# Design review: a minibinder for a bacterial CaMKII association-domain protein

The target is a bacterial protein containing a calcium/calmodulin-dependent protein kinase II (CaMKII) association domain. The sequence used may cover just one domain of it.

Target sequence: MEKTDDILIDQKGASQQFTEEQQSVLKTMDKWIKAVTTTDPETVAKLYAKDAVFWGTVSPFLRTTPQGTKDYFEHFMGLEHLNAIYYKPMVRVYGDIAVNSGYYTFFHEKDGKMMSIPARYTFVYRKDSDGEWYIIDHHSSAVPQNV

Starting minibinder, 76 residues: QKLGNISPKIALKYLELFIEELRKRGDFESVKDPLETILYNNFSKEEWEEILQKLIEKFPDFKEILEEVKEEIEKQ

Here is the predicted structure of the unmutated complex.
Amino acid sequence: MEKTDDILIDQKGASQQFTEEQQSVLKTMDKWIKAVTTTDPETVAKLYAKDAVFWGTVSPFLRTTPQGTKDYFEHFMGLEHLNAIYYKPMVRVYGDIAVNSGYYTFFHEKDGKMMSIPARYTFVYRKDSDGEWYIIDHHSSAVPQNV
Amino acid sequence: QKLGNISPKIALKYLELFIEELRKRGDFESVKDPLETILYNNFSKEEWEEILQKLIEKFPDFKEILEEVKEEIEKQ
């Protein structure tokens, strides 16, 4: 058992104890997961602020513009039957800024085979004047396989 | 959470891959919340009962946590 439990939200308690603001951030995460399963990169790109900075799981390049973010998803969302499951979200809210760190696994098909891409993420959001959370930073990396 | 535009058979395969990933890391607990949500929101009772039974058969080391998932969905 690791000795880092004071920095981790108890997943059972955290999911039962999320504040209303934390729940609103998780609703934005749910929107992002749903958007990724569409064939429309614009739907996912709209969740990012104009000044967002994005490191995608399957690209070596930093995306610093809306077009760069959309370009990433144009390629990524070409994966067949793309789906995702996220888990262990750790949500922290600081006024109009929020951070969601956790895990997600992407699933897709390739030549009839079921494939997965396990990954870790951090999203940073800013709450806009419309009361919605928009992604201002997103870092995603594959889970290392042999460390 | 939702698995979009796929059949229950494909969903089962994705859940098997998910559980295999968690097993490799010794992370049994992380299966619970996402499976409860996915199964409850996307499948009929007959479908998610069959999915859970097949997962328990393939991953007996997850039996206890998967039974907890079943119990939580049944409370809904």

The site lies mostly on the target's β-strands. I85, Y87, F107 and M114 offer nonpolar and aromatic surface, while H81, N83, T105 and K88 supply polar groups. The starting binder meets it with its N-terminal loop, helix 1, the following loop and part of helix 2.

All structures and outcomes here are computed predictions, not experimental measurements. Each candidate is made from the working design, the best so far, and compared with it.

## L3Y

Binder L3, in the N-terminal loop, rests against target N83. On a quick pass, tyrosine here seems to hurt predicted binding, and leucine stays.

Y3 finds no lasting partner, the binder shifts, and its Q1 loses hold of target I85 and Y86. Either the larger ring or its hydroxyl may be hard to accommodate.

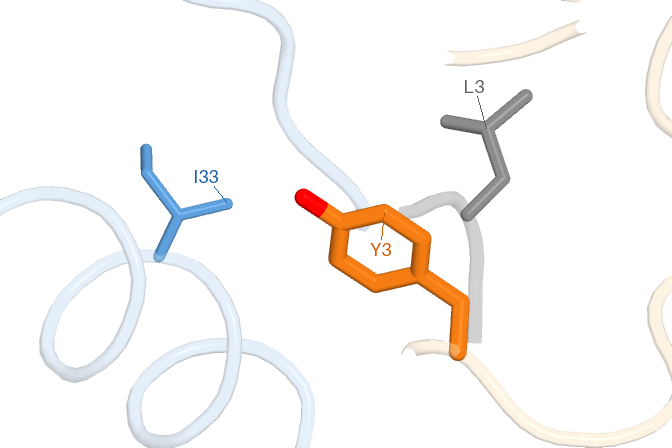
L3Y near target I33, with the old binder laid onto the new pose, the old side chain gray, the new one orange and the target blue. Here and below, any dashes link polar atoms that lie close in one sampled model; a bond that most other predictions lack is treated as absent in the text.

## L3F

The same leucine, beside target N83, now becomes phenylalanine. Carrying L3F, the binder is predicted to attach more firmly, and this becomes the working design.

F3 keeps target N83 and adds I85, although binder P34 loses touch with target Y87. The ring probably extends the nonpolar packing, which points to the hydroxyl as tyrosine's problem.

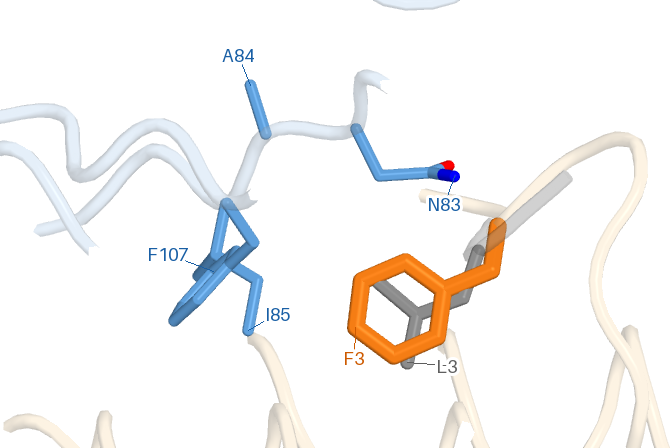
L3F with target N83, A84, I85 and F107.

## D27S

Binder D27, in the loop after helix 1, forms a salt bridge with target K88. After D27S, the predicted affinity is much lower, so aspartate stays.

The candidate has no reliable placement on the target. Serine is short and uncharged, and the lost charge pair may be what secures this edge of the interface.

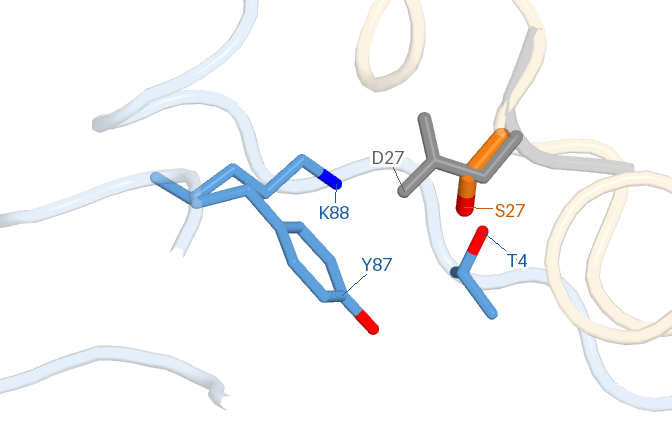
D27S laid onto the earlier pose, with target T4, Y87 and K88.

## G26K

Binder G26, in the same loop, has no regular partner on the target. A first look at lysine here suggests about the same predicted binding, and the replacement is not kept.

K26 likewise makes no lasting contact, which probably explains the indifference. Binder F3 gains target F107, without an evident benefit.

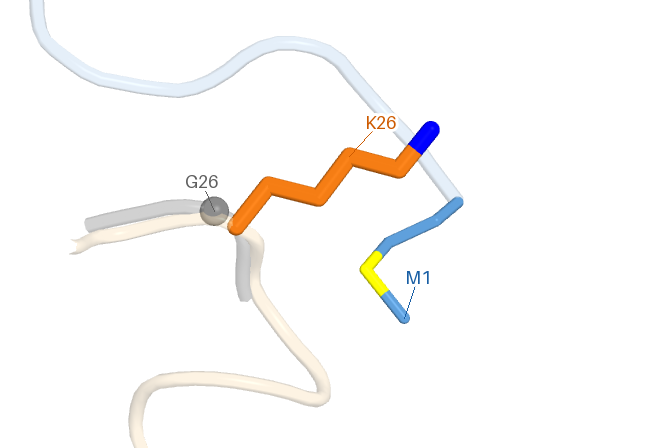
G26K with target M1.

## L17R

Binder L17, on helix 1, lies against target F107, M114, M115 and S116. With arginine in its place, the binder is expected to attach far less firmly. Leucine is retained.

No dependable bound arrangement emerges. The likely cost is putting a long, charged side chain on a largely nonpolar patch, where it would shed water with little in return.

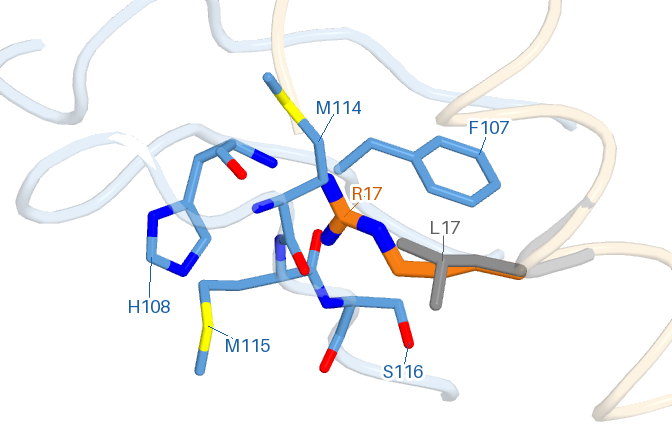
L17R laid onto the earlier pose, with target F107, M114, M115 and S116.

## F3N

Binder F3, whose ring covers target N83 and I85, becomes asparagine. The computed affinity is far lower after this replacement, and phenylalanine stays.

The binder's position becomes uncertain. A small polar amide probably cannot replace the ring against target I85. Together with the leucine and tyrosine results, this suggests a preference for a large, wholly nonpolar side chain.

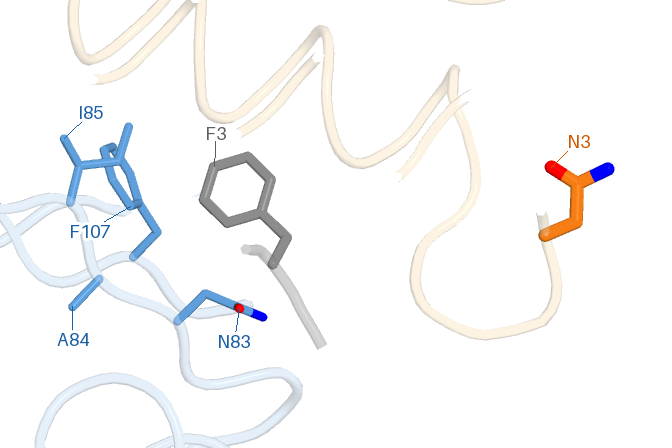
F3N laid onto the earlier pose, with target N83, I85 and F107.

## K13R and L17E

Two helix 1 residues change together: K13, which touches target M114, and L17, which spans target F107 and M114 to S116. The pair seems to hurt predicted binding badly, and neither is kept.

The complex is too uncertain to read contacts from. L17E is the likelier cause, since it again puts charge on nonpolar surface while K13R is conservative, but neither is tested alone.

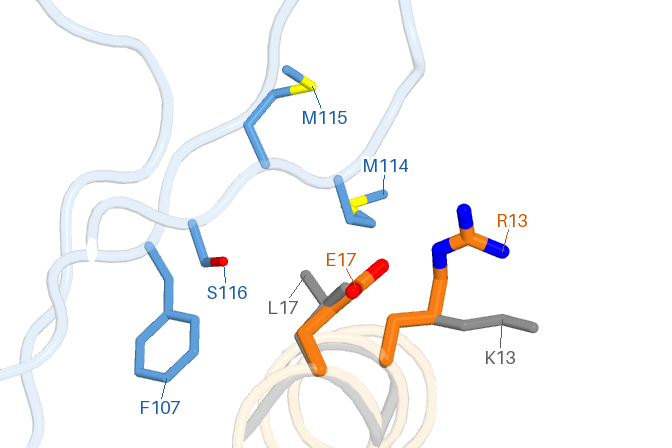
K13R and L17E laid onto the earlier pose, with target F107, M114, M115 and S116.

## E21H

Binder E21, on helix 1, leans on target P118; its starting hydrogen bonds to target Y87 and T105 are not seen in the working design. Carrying histidine, the binder is predicted to hold less firmly, so glutamate stays.

H21 still meets target P118. Binder P34 regains target Y87, but binder R25 loses its hydrogen bond to that tyrosine. The ring may disturb the polar arrangement there.

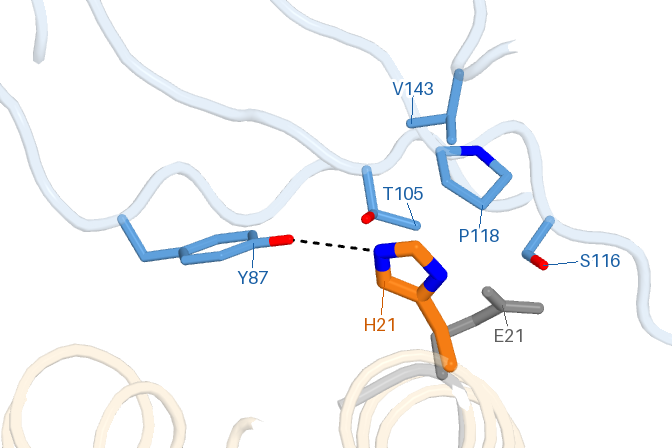
E21H with target Y87, T105 and P118.

## E21T

The same glutamate, next to target P118, becomes threonine. After E21T, the modelled affinity is much lower, and the candidate is set aside.

It yields no trustworthy pose. Threonine is short and β-branched, so it may both fall short of the target and weaken the helix. Like histidine, it also lacks the carboxylate.

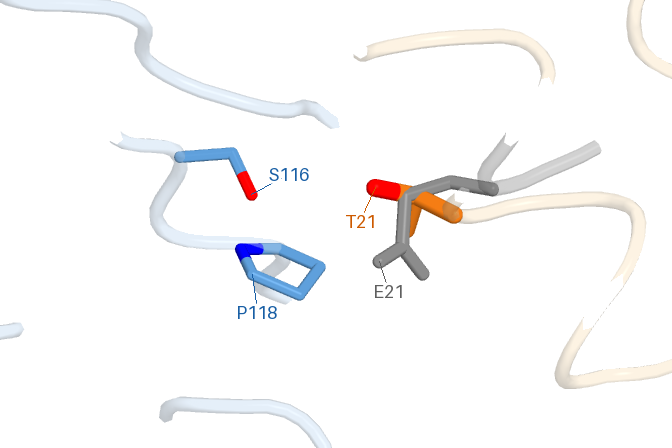
E21T with target S116 and P118.

## F18H

Binder F18, on helix 1, sits among target I85, Y87 and F107. A quick pass on histidine suggests a large loss of predicted binding, and phenylalanine stays.

The binder no longer settles clearly on the site. Histidine keeps a flat ring but is smaller and more polar, probably a poor match for this hydrophobic cluster.

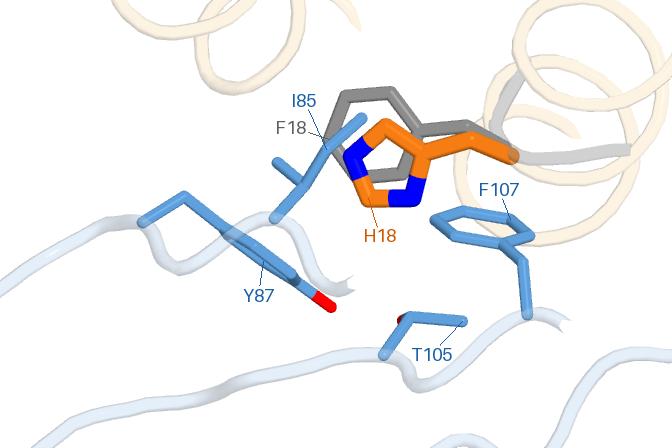
F18H laid onto the earlier pose, with target I85, Y87, T105 and F107.

## P34Y

Binder P34, in helix 2, touches target I85. With tyrosine here, the binder is expected to attach much less firmly, so proline is retained.

There is no reliable complex to inspect. Tyrosine may be too bulky for the gap, or removing proline may alter the local shape of the helix.

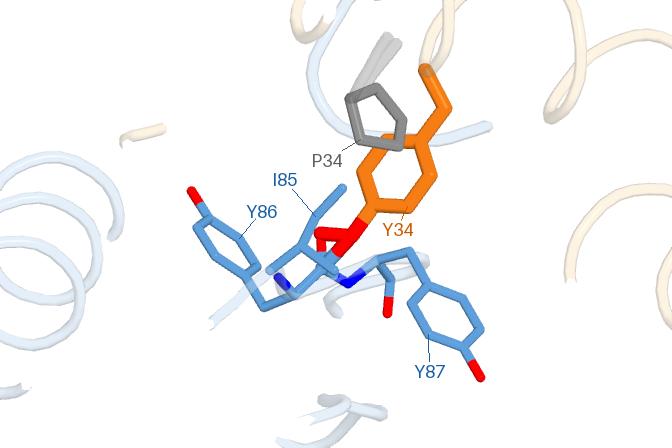
P34Y with target I85, Y86 and Y87.

## G4A

Binder G4, in the N-terminal loop, hydrogen-bonds through its backbone to target N83. After G4A, the predicted affinity is higher, and A4 joins F3 in the working design.

Alanine makes the same backbone bond, so the contacts do not explain the gain. Its methyl group may restrict a flexible loop toward the bound shape.

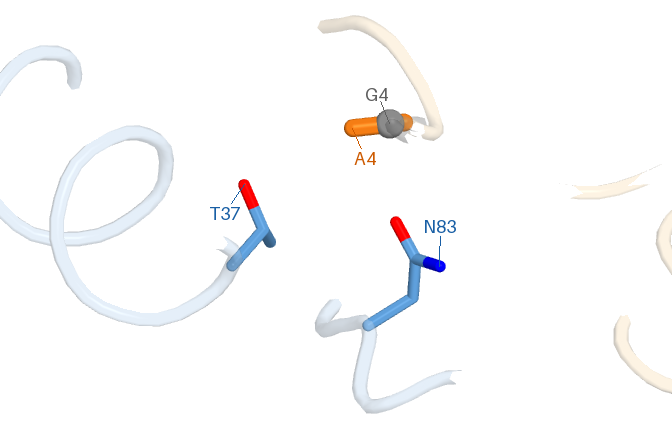
G4A with target T37 and N83.

## F18I

Isoleucine replaces binder F18, the ring lying against target I85, Y87 and F107. This seems to hurt predicted binding severely, and the working design is unchanged.

No convincing docking results. Hydrophobicity alone appears insufficient: a shorter, branched side chain probably cannot cover the surface that the flat ring does.

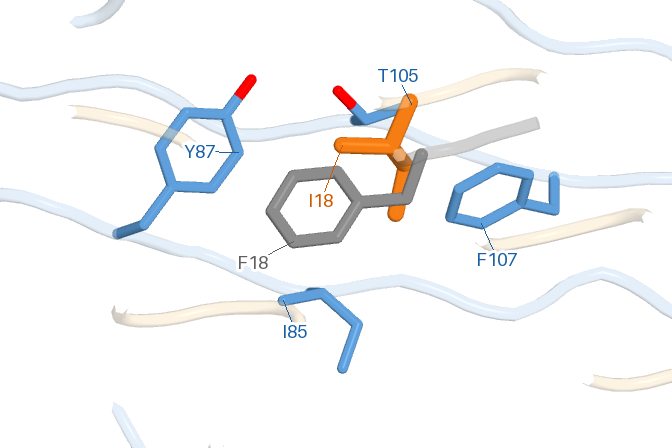
F18I with target I85, Y87, T105 and F107.

## F18Y and E21Y

Both helix 1 positions become tyrosine. F18 contacts target I85, Y87 and F107, while E21 now hydrogen-bonds to target Y87 and T105 and rests on T105 and P118. Carrying both replacements, the binder is predicted to attach far less firmly, and neither is adopted.

Its placement is unresolved. A hydroxyl in the hydrophobic cluster, the lost glutamate bonds or crowding could each contribute, and this candidate cannot separate them.

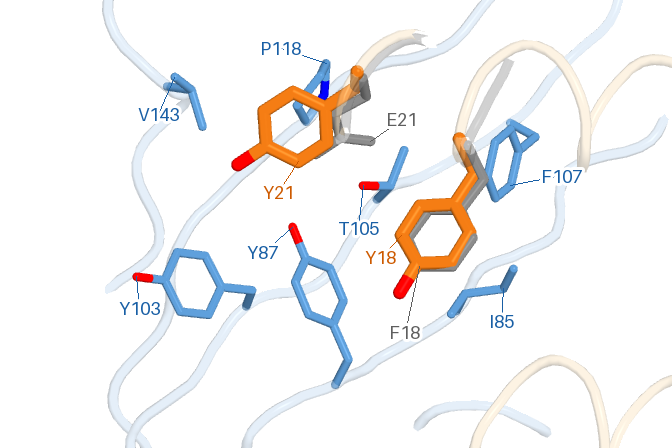
F18Y and E21Y laid onto the earlier pose, with target I85, Y87, T105, F107 and P118.

## D33E

Binder D33, in helix 2, lies near another negative charge, target D10. After D33E, the computed affinity is about the same, and aspartate stays.

E33 is no longer close to that charge and has no steady partner. The apparent repulsion probably matters little.

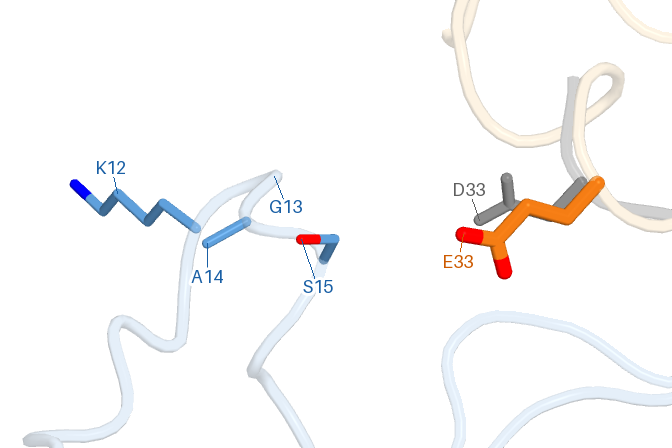
D33E with target K12, G13, A14 and S15.

## F18Y

Tyrosine now replaces binder F18 alone, amid target I85, Y87 and F107. The replacement seems to weaken predicted binding sharply and is dropped.

Again the bound position is uncertain, so the added hydroxyl is damaging even with binder E21 intact. It may lack room or a hydrogen-bond partner. Taken with histidine and isoleucine, this suggests that the site selects both phenylalanine's shape and its nonpolar character.

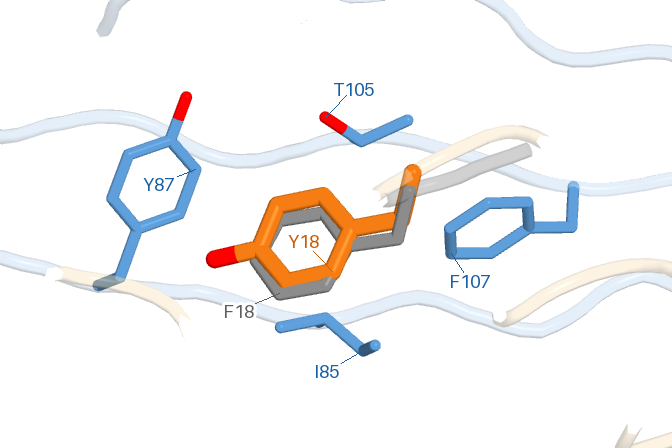
F18Y laid onto the earlier pose, with target I85, Y87, T105 and F107.

## K2Y and R25M

Binder K2, in the N-terminal loop, only grazes target N83, and R25, on helix 1, hydrogen-bonds to target Y87. With K2Y and R25M, the binder is expected to attach more firmly, and both enter the working design.

Y2 just brushes target N83 and A84. M25 trades the hydrogen bond for packing against target Y103, and binder I10 gains target H81. Flexible methionine suits an aromatic neighbour, making that a plausible source of the gain, but neither replacement can be credited alone.

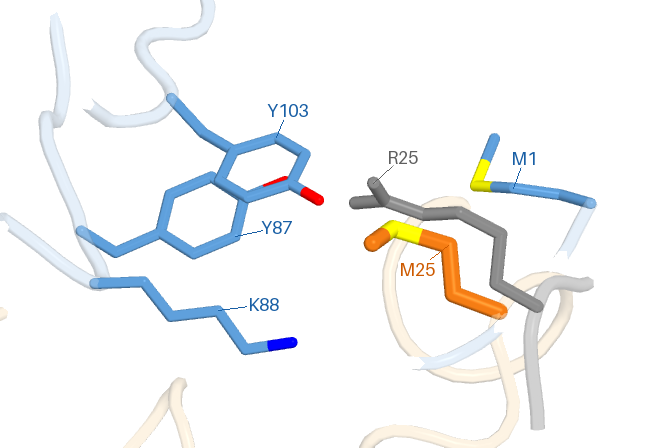
R25M with target M1, Y87, K88 and Y103.

## Q1M and N42K

Binder Q1 lies along target I85 and Y86 and hydrogen-bonds to the Y86 backbone, whereas N42, in helix 2, makes no sustained contact. After Q1M and N42K, the predicted affinity is much lower, and both are discarded.

The pose moves. Binder M1 only skims target D5, D30, I33, K34 and T37, and binder K42 has no regular partner. Binder F3 gains a backbone hydrogen bond to target N83, but binder I6 and I10 leave target H81. Losing glutamine's amide may unseat the loop, though an effect of N42K is not excluded.

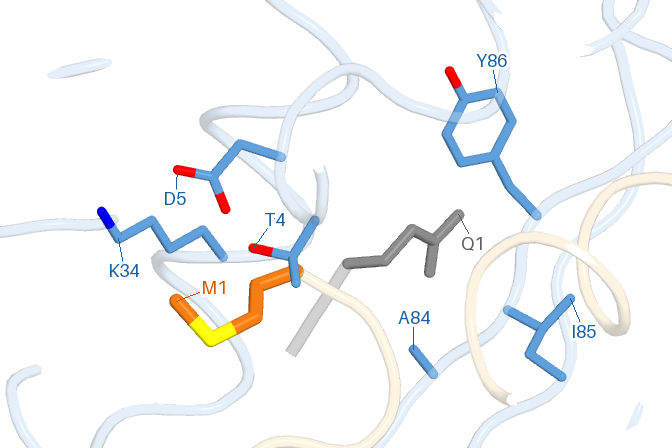
Q1M with target D5, K34, I85 and Y86.

## The resulting design: K2Y, L3F, G4A and R25M

The best design overall carries these four replacements, and its predicted binding is far better than that of the start. In its confidently modelled interface, binder F3 also reaches target F107, and binder A4 touches target T38.

Final sequence: QYFANISPKIALKYLELFIEELRKMGDFESVKDPLETILYNNFSKEEWEEILQKLIEKFPDFKEILEEVKEEIEKQ

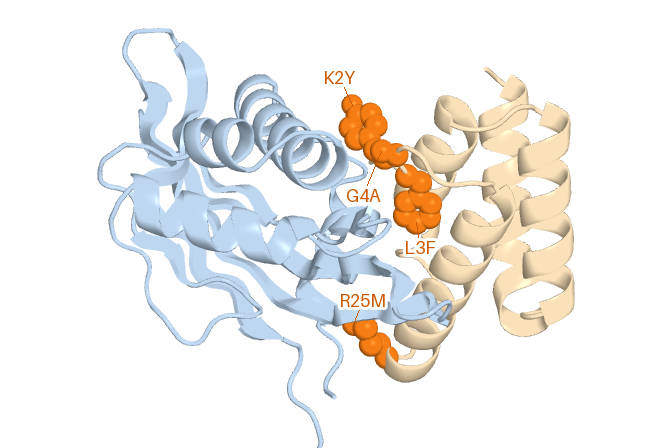
The whole final complex, with the target pale blue, the binder pale orange and the side chains that differ from the start as orange spheres.

## What this target wants from a binder

The predictions favor a closely fitted nonpolar centre: binder F18 against target I85, Y87 and F107, and binder L17 against target F107 and M114 to S116. At the edges, they favor binder E21 within reach of target Y87 and T105, and binder D27 paired with target K88. Compact P34 suits the approach of helix 2 to target I85. Binder Y14 also makes broad contact, including a hydrogen bond to the target H81 backbone, but is never varied.

In the binder's N-terminal loop, the predictions favor phenylalanine at position 3, alanine over glycine at 4 and probably glutamine at 1. Y2 and M25 are favored as a pair, with M25 reaching target Y103. The replacements tried at binder positions 26 and 33 make little difference.

The predictions argue against charge at binder position 17, polar groups at 3 or 18, isoleucine at 18, a bulky ring at 34, and giving up the acidic side chains at 21 or 27.